The target is a carboxymuconolactone decarboxylase-like domain-containing protein from leotiomyceta.

Target sequence: MAAQGPSEQDAVALFEDVQKKFPHNTLGDDKWYMVVLSAIVGVEPEHAVSLYSYLLKKPEFSTSESRQTLIRRLREALVKNVALQGVCKPLEALFSIAKIERPEDKDYSCSREHWQAGLQNRARGEKWLNTIYEGNLSTATDQFAAHRDFDFISREITYGFYLSDHSIISPLETELVTLSGIMIQNLPLETAWHLRGTRRVGVSKEDVELVQQCVEMVAAFAGARLHKIPRVADIEHEV

Starting minibinder sequence: STREERREKRREKAYKVALKKHDALFESSQARLREVKAKGLGKEERKAEKQQVWDDEDAIFDQIYADFEAAAAQ

Structure prediction before any mutation:
């Protein structure tokens, strides 16, 4: 790269601007950075540490326990993003954070420590698929008829092991992370699916639009264009 | 190839039965959710009917899993 990427000052400006746009009154104060993290991983993964550093300055993260809770939440968003964007970008983001973690803030927990492949894992994944897609999944699965590995991976791995774990972040937060991580990749089909999924888990049409604008701010920060993605207004009739 | 082998074969058979029933449940729930949408219900009525589909799905899955455990333990 001949020029430097975005600066730390650019990242702080982004975080300030996202917070002004984000619908805190309806979604709370603790979800804007989940959206930003999921999006920033796709385009500037090393700036995950910029977000972590920014958050650590806030009074709600003044104790080691609160910082460990934050680390668990950020890590879970990154884990879910392995299924969405591949392992390399989330791992880059994770290592950038890990380099500056305070020794007392390190968290050694694993939410999936006792999870196993099998009927219960499959059922969790398929239940989450039904929540997100409701009666509309068969349209996508008919396309998998000759590509059965993708149907298997979707049910067992993507939805089973990655997306159905709601022990750290909620179903609503999971869908915000999912939507943001897909949207930043400029993917029209999958963005439409998860715009509808975000509506179905209880996020209003107005709030989904604001979340998309927040992801577009992250794209602009990175010099990426999201010209192919739909808006929630375009697909609301299918919710 | 004795008692242990027969036990493993029964468990494998029980798992295949449970998986087939679960796949059918999943497809049935999908069909029910499409029917709910097709009714053109008001917001609260649609929410209630979707919840009924999910509650029924949970109950049926619990029975499928219980039947699997019982068959696998024989």

All structures and outcomes here come from computation, not from experiment.

## Candidate 1: position 46

How would you characterise the impact of p.Arg46Met on the bound state?

Result: Its predicted stability is essentially unaltered. The edit replaces a positive side chain on the binder's second helix with a flexible, nonpolar one. Neither version can be placed reliably on the target, so there are no contacts to interpret. The starting design remains the current lead.

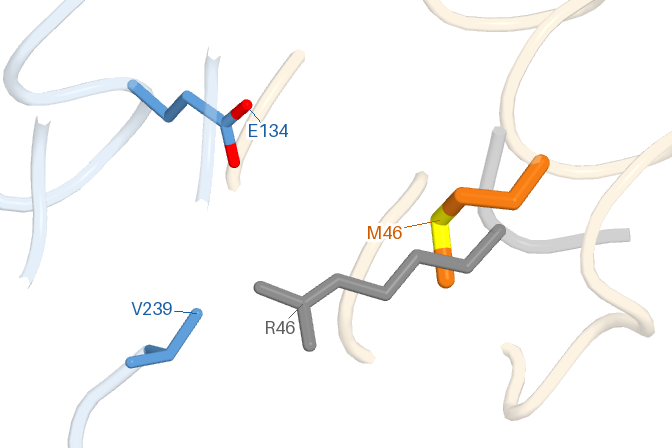
The p.Arg46Met site, with the old side chain in gray, the new one in orange and target residues Glu134 and Val239 in blue. In every panel, a dashed line is a polar contact in that particular model; some don't hold up in repeat predictions, and the text doesn't count them.

## Candidate 2: positions 26 and 61

Does p.Phe26Ile/p.Phe61Met help, hurt or make no difference?

Result: It hurts predicted binding. Each binder helix gives up an aromatic ring, the first for a branched side chain and the second for a flexible one. Losing flat packing surfaces may be the cost, but the binding geometry is uncertain before and after, and neither edit can be blamed alone.

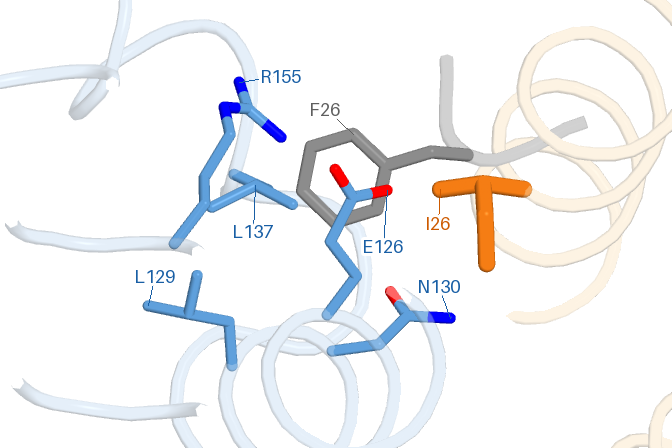
The p.Phe26Ile site with target residues Glu126, Leu129, Asn130, Leu137 and Arg155.

## Candidate 3: positions 15 and 65

Is p.Tyr15Trp/p.Tyr65Trp a good idea or a bad idea for binding?

Result: A bad idea; predicted binding drops. A tyrosine on each binder helix becomes tryptophan, which is bulkier and has no hydroxyl. The larger rings may be harder to accommodate, though without a trustworthy model of either complex that is only a guess.

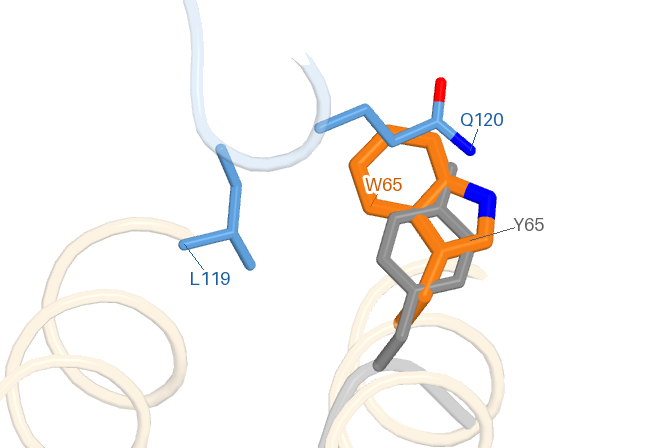
The p.Tyr65Trp site with target residues Leu119 and Gln120.

## Candidate 4: positions 18 and 57

What does p.Ala18Ser/p.Glu57Phe do to the bound state?

Result: Its computed stability stays about the same. This candidate does settle into a definite position, with Ser18 on the binder's first helix against target Leu119, and Phe57 on the second against target Ala123 and Lys127. These contacts bring no clear overall gain, so the pair is not kept.

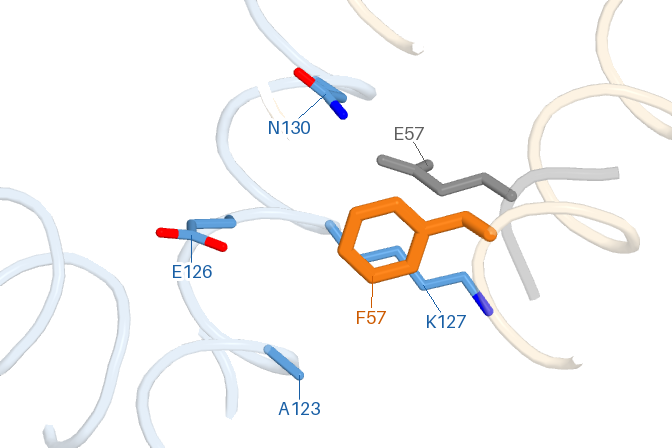
The p.Glu57Phe site with target residues Ala123, Glu126, Lys127 and Asn130.

## Candidate 5: position 50

How does p.Lys50Pro rate: helpful, harmful or neutral?

Result: Harmful to predicted binding. Position 50 lies within the binder's second helix, where proline cannot donate the usual backbone hydrogen bond. A distorted helix is a plausible cause, as is the lost positive charge, but neither version is placed firmly enough to tell.

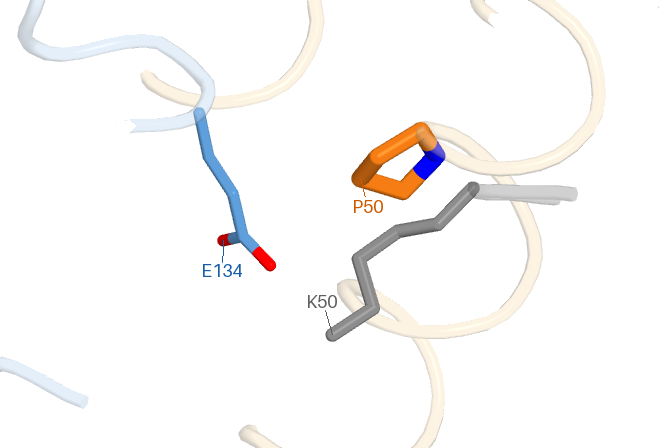
The p.Lys50Pro site with target residue Glu134.

## Candidate 6: positions 46 and 57

Good idea or bad idea for binding: p.Arg46Glu/p.Glu57Gln?

Result: Neither, really. Predicted binding holds steady. On the binder's second helix, the charge-reversed Glu46 finds no lasting partner, while the neutral Gln57 hydrogen bonds to target Asn130. The starting design is still the current lead.

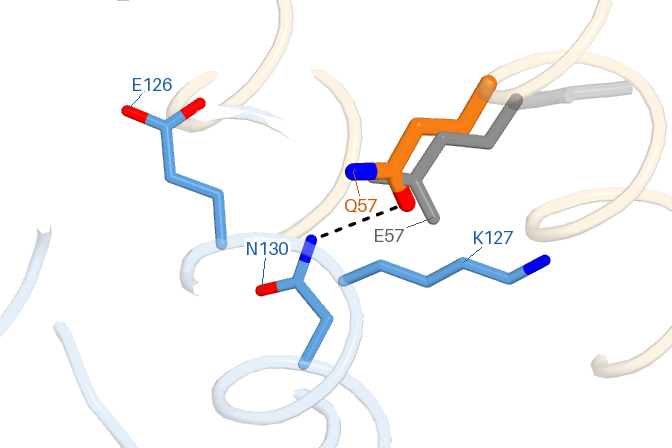
The p.Glu57Gln site with target residues Glu126, Lys127 and Asn130.

## Candidate 7: positions 33 and 54

How does p.Leu33Phe/p.Trp54Phe affect the bound state?

Result: The bound state is predicted to be stabilised. Where the starting design has no dependable placement, this candidate rests Phe33 from its first helix on target Asn130 and Glu134, and Phe54 from its second on target Asn130 and Thr131.

Polar residues also offer surfaces that a flat ring can cover. Enlarging one side chain while shrinking the other may improve the fit around target Asn130, although their separate contributions are unknown. Both edits are carried forward in the current lead.

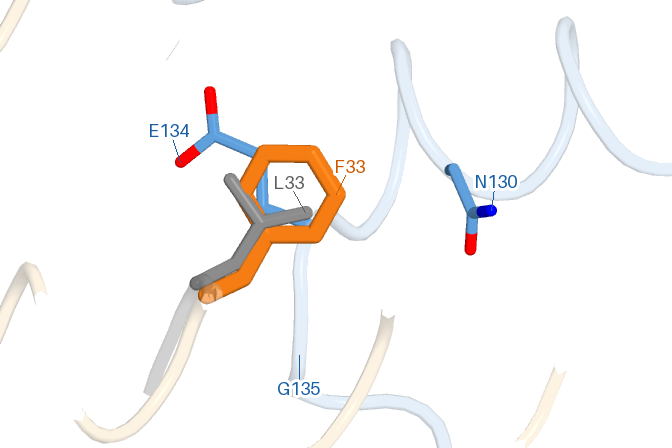
The p.Leu33Phe site with target residues Asn130, Glu134 and Gly135.

## Candidate 8: position 57

On the current lead, does p.Glu57Phe help, hurt or do neither?

Result: It helps predicted binding, and the edit is kept. The binder's second helix trades a hydrogen bond between Glu57 and target Asn130 for packing between Phe57 and target Lys127. Lysine's long hydrocarbon stem suits an aromatic neighbour, and dropping glutamate may lower the cost of shedding water at the interface.

The same edit brings no clear gain in candidate 4, where it comes with Ser18 and without Phe33 and Phe54. Its value seems to depend on the surrounding binder residues.

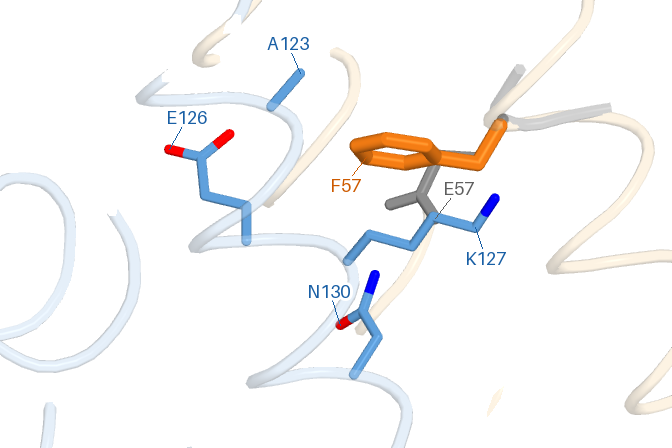
The p.Glu57Phe site with target residues Ala123, Glu126, Lys127 and Asn130.

## Candidate 9: positions 18 and 22

Is p.Ala18Gly/p.His22Thr a good or a bad move for binding?

Result: A very good one; predicted affinity rises sharply. Both residues, on the binder's first helix, get smaller. Ala18 sits against target Leu119, which Gly18 only grazes. His22 contacts target Arg122, Ala123 and Glu126 and hydrogen bonds to the last, whereas Thr22 touches just Ala123.

The gains appear elsewhere: binder Glu27 forms a salt bridge with target Arg155, and binder Phe54 reaches target Lys127. Removing bulk may let the helices seat better as a whole, though neither edit can take the credit alone. Both join the current lead.

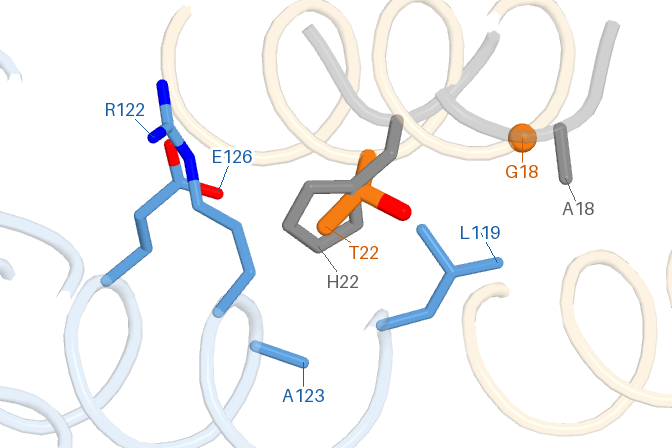
The p.Ala18Gly/p.His22Thr sites with target residues Leu119, Arg122, Ala123 and Glu126.

## Candidate 10: positions 23 and 50

What is the impact of p.Asp23Glu/p.Lys50Tyr on the bound state?

Result: The modelled bound state is destabilised. Asp23, on the binder's first helix, forms salt bridges with target Arg122 and Arg155 despite the like charge of target Glu126 nearby. The longer Glu23 keeps only Arg122. On the second helix, Tyr50 still leans on target Glu134 but cannot replace the salt bridge made by Lys50.

Binder Glu27 also loses target Arg155, and binder Gln30 and Arg34 lose their packing and hydrogen bond, respectively, with target Gly135. New hydrogen bonds link binder Gln30 to target Asn130 and the Glu134 backbone, and binder Lys37 to target Asn136. They apparently do not make up for the lost charge pairs, and the edits are dropped.

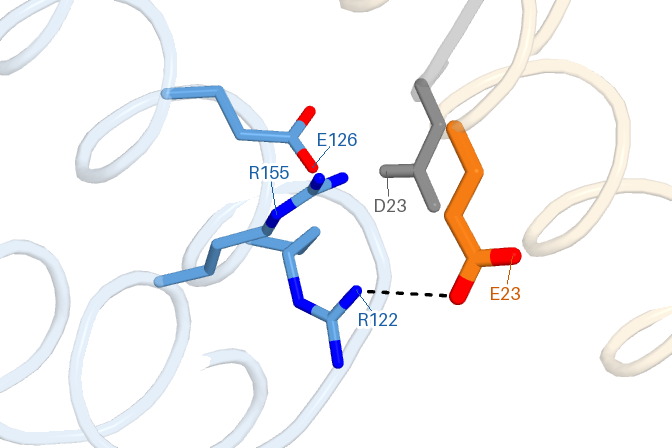
The p.Asp23Glu site with target residues Arg122, Glu126 and Arg155.

## Candidate 11: positions 23 and 61

Is p.Asp23Ala/p.Phe61Tyr helpful, harmful or neutral?

Result: Very harmful to predicted binding. Binder Ala23 gives up the salt bridges to target Arg122 and Arg155 and merely brushes Glu126. On the second helix, Tyr61 keeps the packing of Phe61 against target Leu119 and Ala123, loses it against Gln120, and hydrogen bonds to the backbone of Leu119 and Gln120.

Elsewhere, binder Phe54 slips off target Lys127 and binder Phe57 off target Ala123, while binder Gln30 gains a hydrogen bond to target Asn130. The missing aspartate is a likely culprit, consistent with candidate 10, but neither candidate changes it alone. The current lead stands.

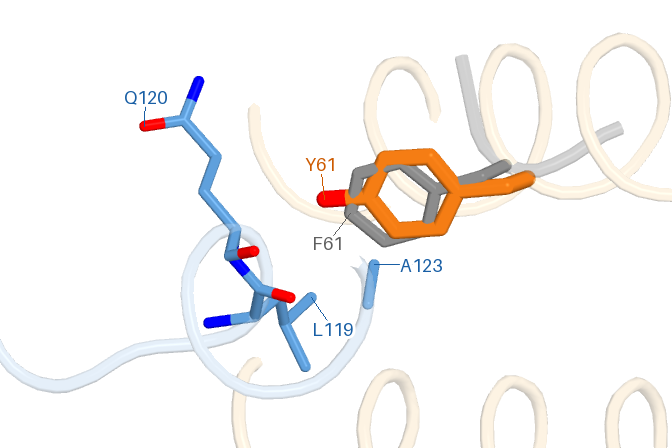
The p.Phe61Tyr site with target residues Leu119, Gln120 and Ala123.

## Candidate 12: position 15

What about p.Tyr15Phe: good or bad for binding?

Result: Neither; computed binding barely moves. With or without its hydroxyl, this ring on the binder's first helix lies against target Gly118 and Leu119, which suggests that the ring does the work. The current lead keeps Tyr15.

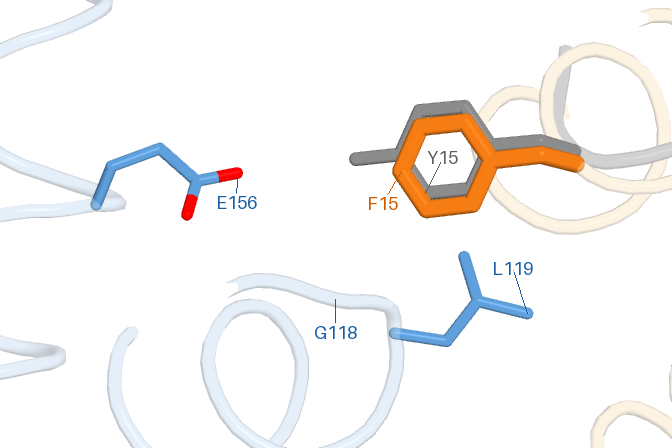
The p.Tyr15Phe site with target residues Gly118, Leu119 and Glu156.

## Candidate 13: position 65

How does the bound state respond to p.Tyr65His?

Result: It is predicted to be about as stable as before. Tyr65, on the binder's second helix, covers target Leu119 and Gln120, while the smaller histidine reaches only Gln120. Other binder residues also cover Leu119, which may cushion the loss. Tyr65 stays.

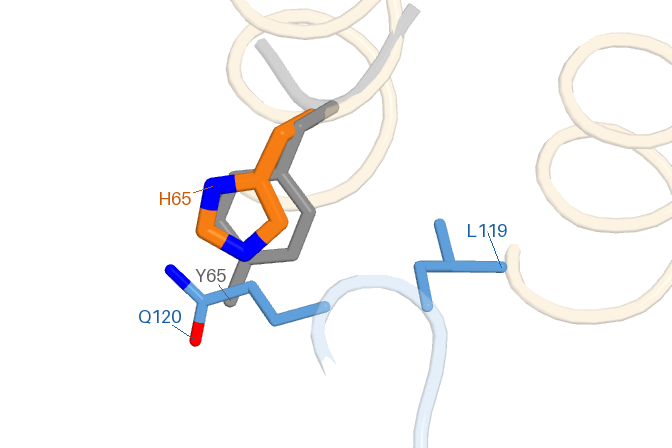
The p.Tyr65His site with target residues Leu119 and Gln120.

## Candidate 14: position 26

Does p.Phe26Tyr help, hurt or come out neutral?

Result: Neutral for predicted binding. Phe26, on the binder's first helix, nestles among target Glu126, Leu129, Asn130, Leu137 and Arg155. Tyrosine retains all but Leu137, and these partly polar surroundings seem to tolerate its hydroxyl without rewarding it. The edit is not kept.

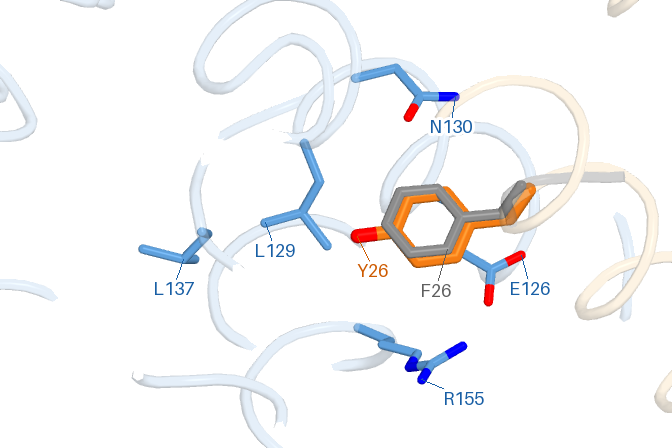
The p.Phe26Tyr site with target residues Glu126, Leu129, Asn130, Leu137 and Arg155.

## Candidate 15: position 57

Is p.Phe57Tyr a good idea or a bad one for binding?

Result: Neither, really. Expected affinity holds steady. Binder Phe57 lies against target Ala123 and Lys127. Tyr57 keeps the Lys127 packing and hydrogen bonds to the backbone of both. The polar gain may simply offset the lost Ala123 packing, and Phe57 stays.

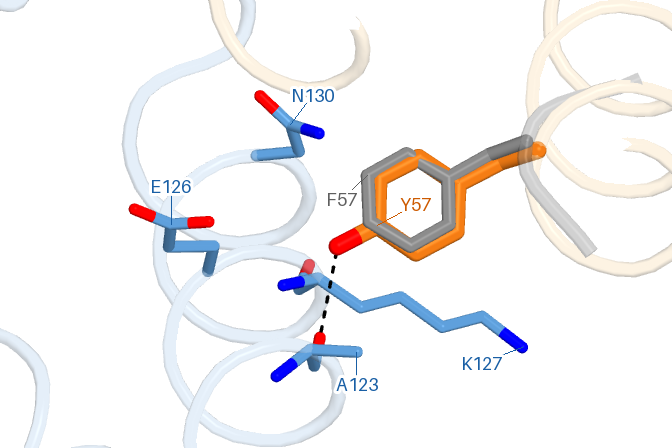
The p.Phe57Tyr site with target residues Ala123, Glu126, Lys127 and Asn130.

## What this target wants

The best design is candidate 9, which carries p.Ala18Gly/p.His22Thr/p.Leu33Phe/p.Trp54Phe/p.Glu57Phe. It is predicted to bind far better than the starting design, with a confidently modelled interface.

Final sequence: STREERREKRREKAYKVGLKKTDALFESSQARFREVKAKGLGKEERKAEKQQVFDDFDAIFDQIYADFEAAAAQ

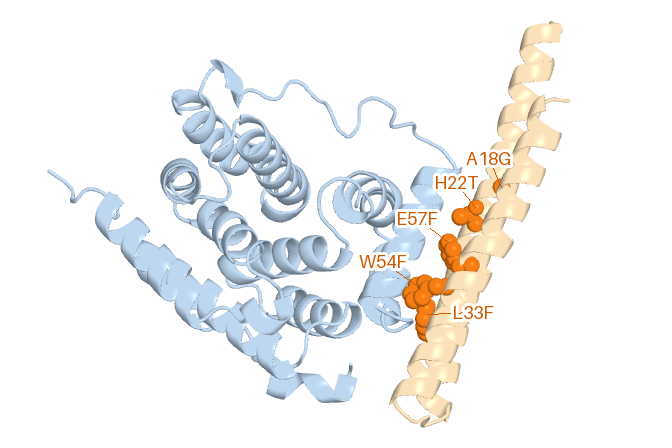
The whole final complex, with the target in pale blue, the binder in pale orange and side chains that differ from the start as orange spheres.

The predictions favor a broad, largely aromatic binder face. Tyr15, Leu19, Phe61, Tyr65 and Phe68 gather around target Leu119. Binder Phe26, Phe33 and Phe54 surround target Asn130, and binder Phe57 covers target Ala123 and Lys127. Phenylalanine and tyrosine serve about equally at binder positions 15, 26 and 57, and histidine is tolerated at 65. Small residues at 18 and 22, glycine and threonine together, are strongly favored.

They also favor matched charges: binder Asp23 with target Arg122 and Arg155, binder Glu27 with target Arg155, binder Lys50 with target Glu134, and binder Asp58 with target Lys127.

The predictions argue against proline at binder position 50 and against several paired changes: removing the rings at 26 and 61, placing tryptophans at 15 and 65, and replacing Asp23 while putting tyrosine at 50 or 61. In these models, extra hydrogen bonds appear to be a poor trade for established salt bridges and packing.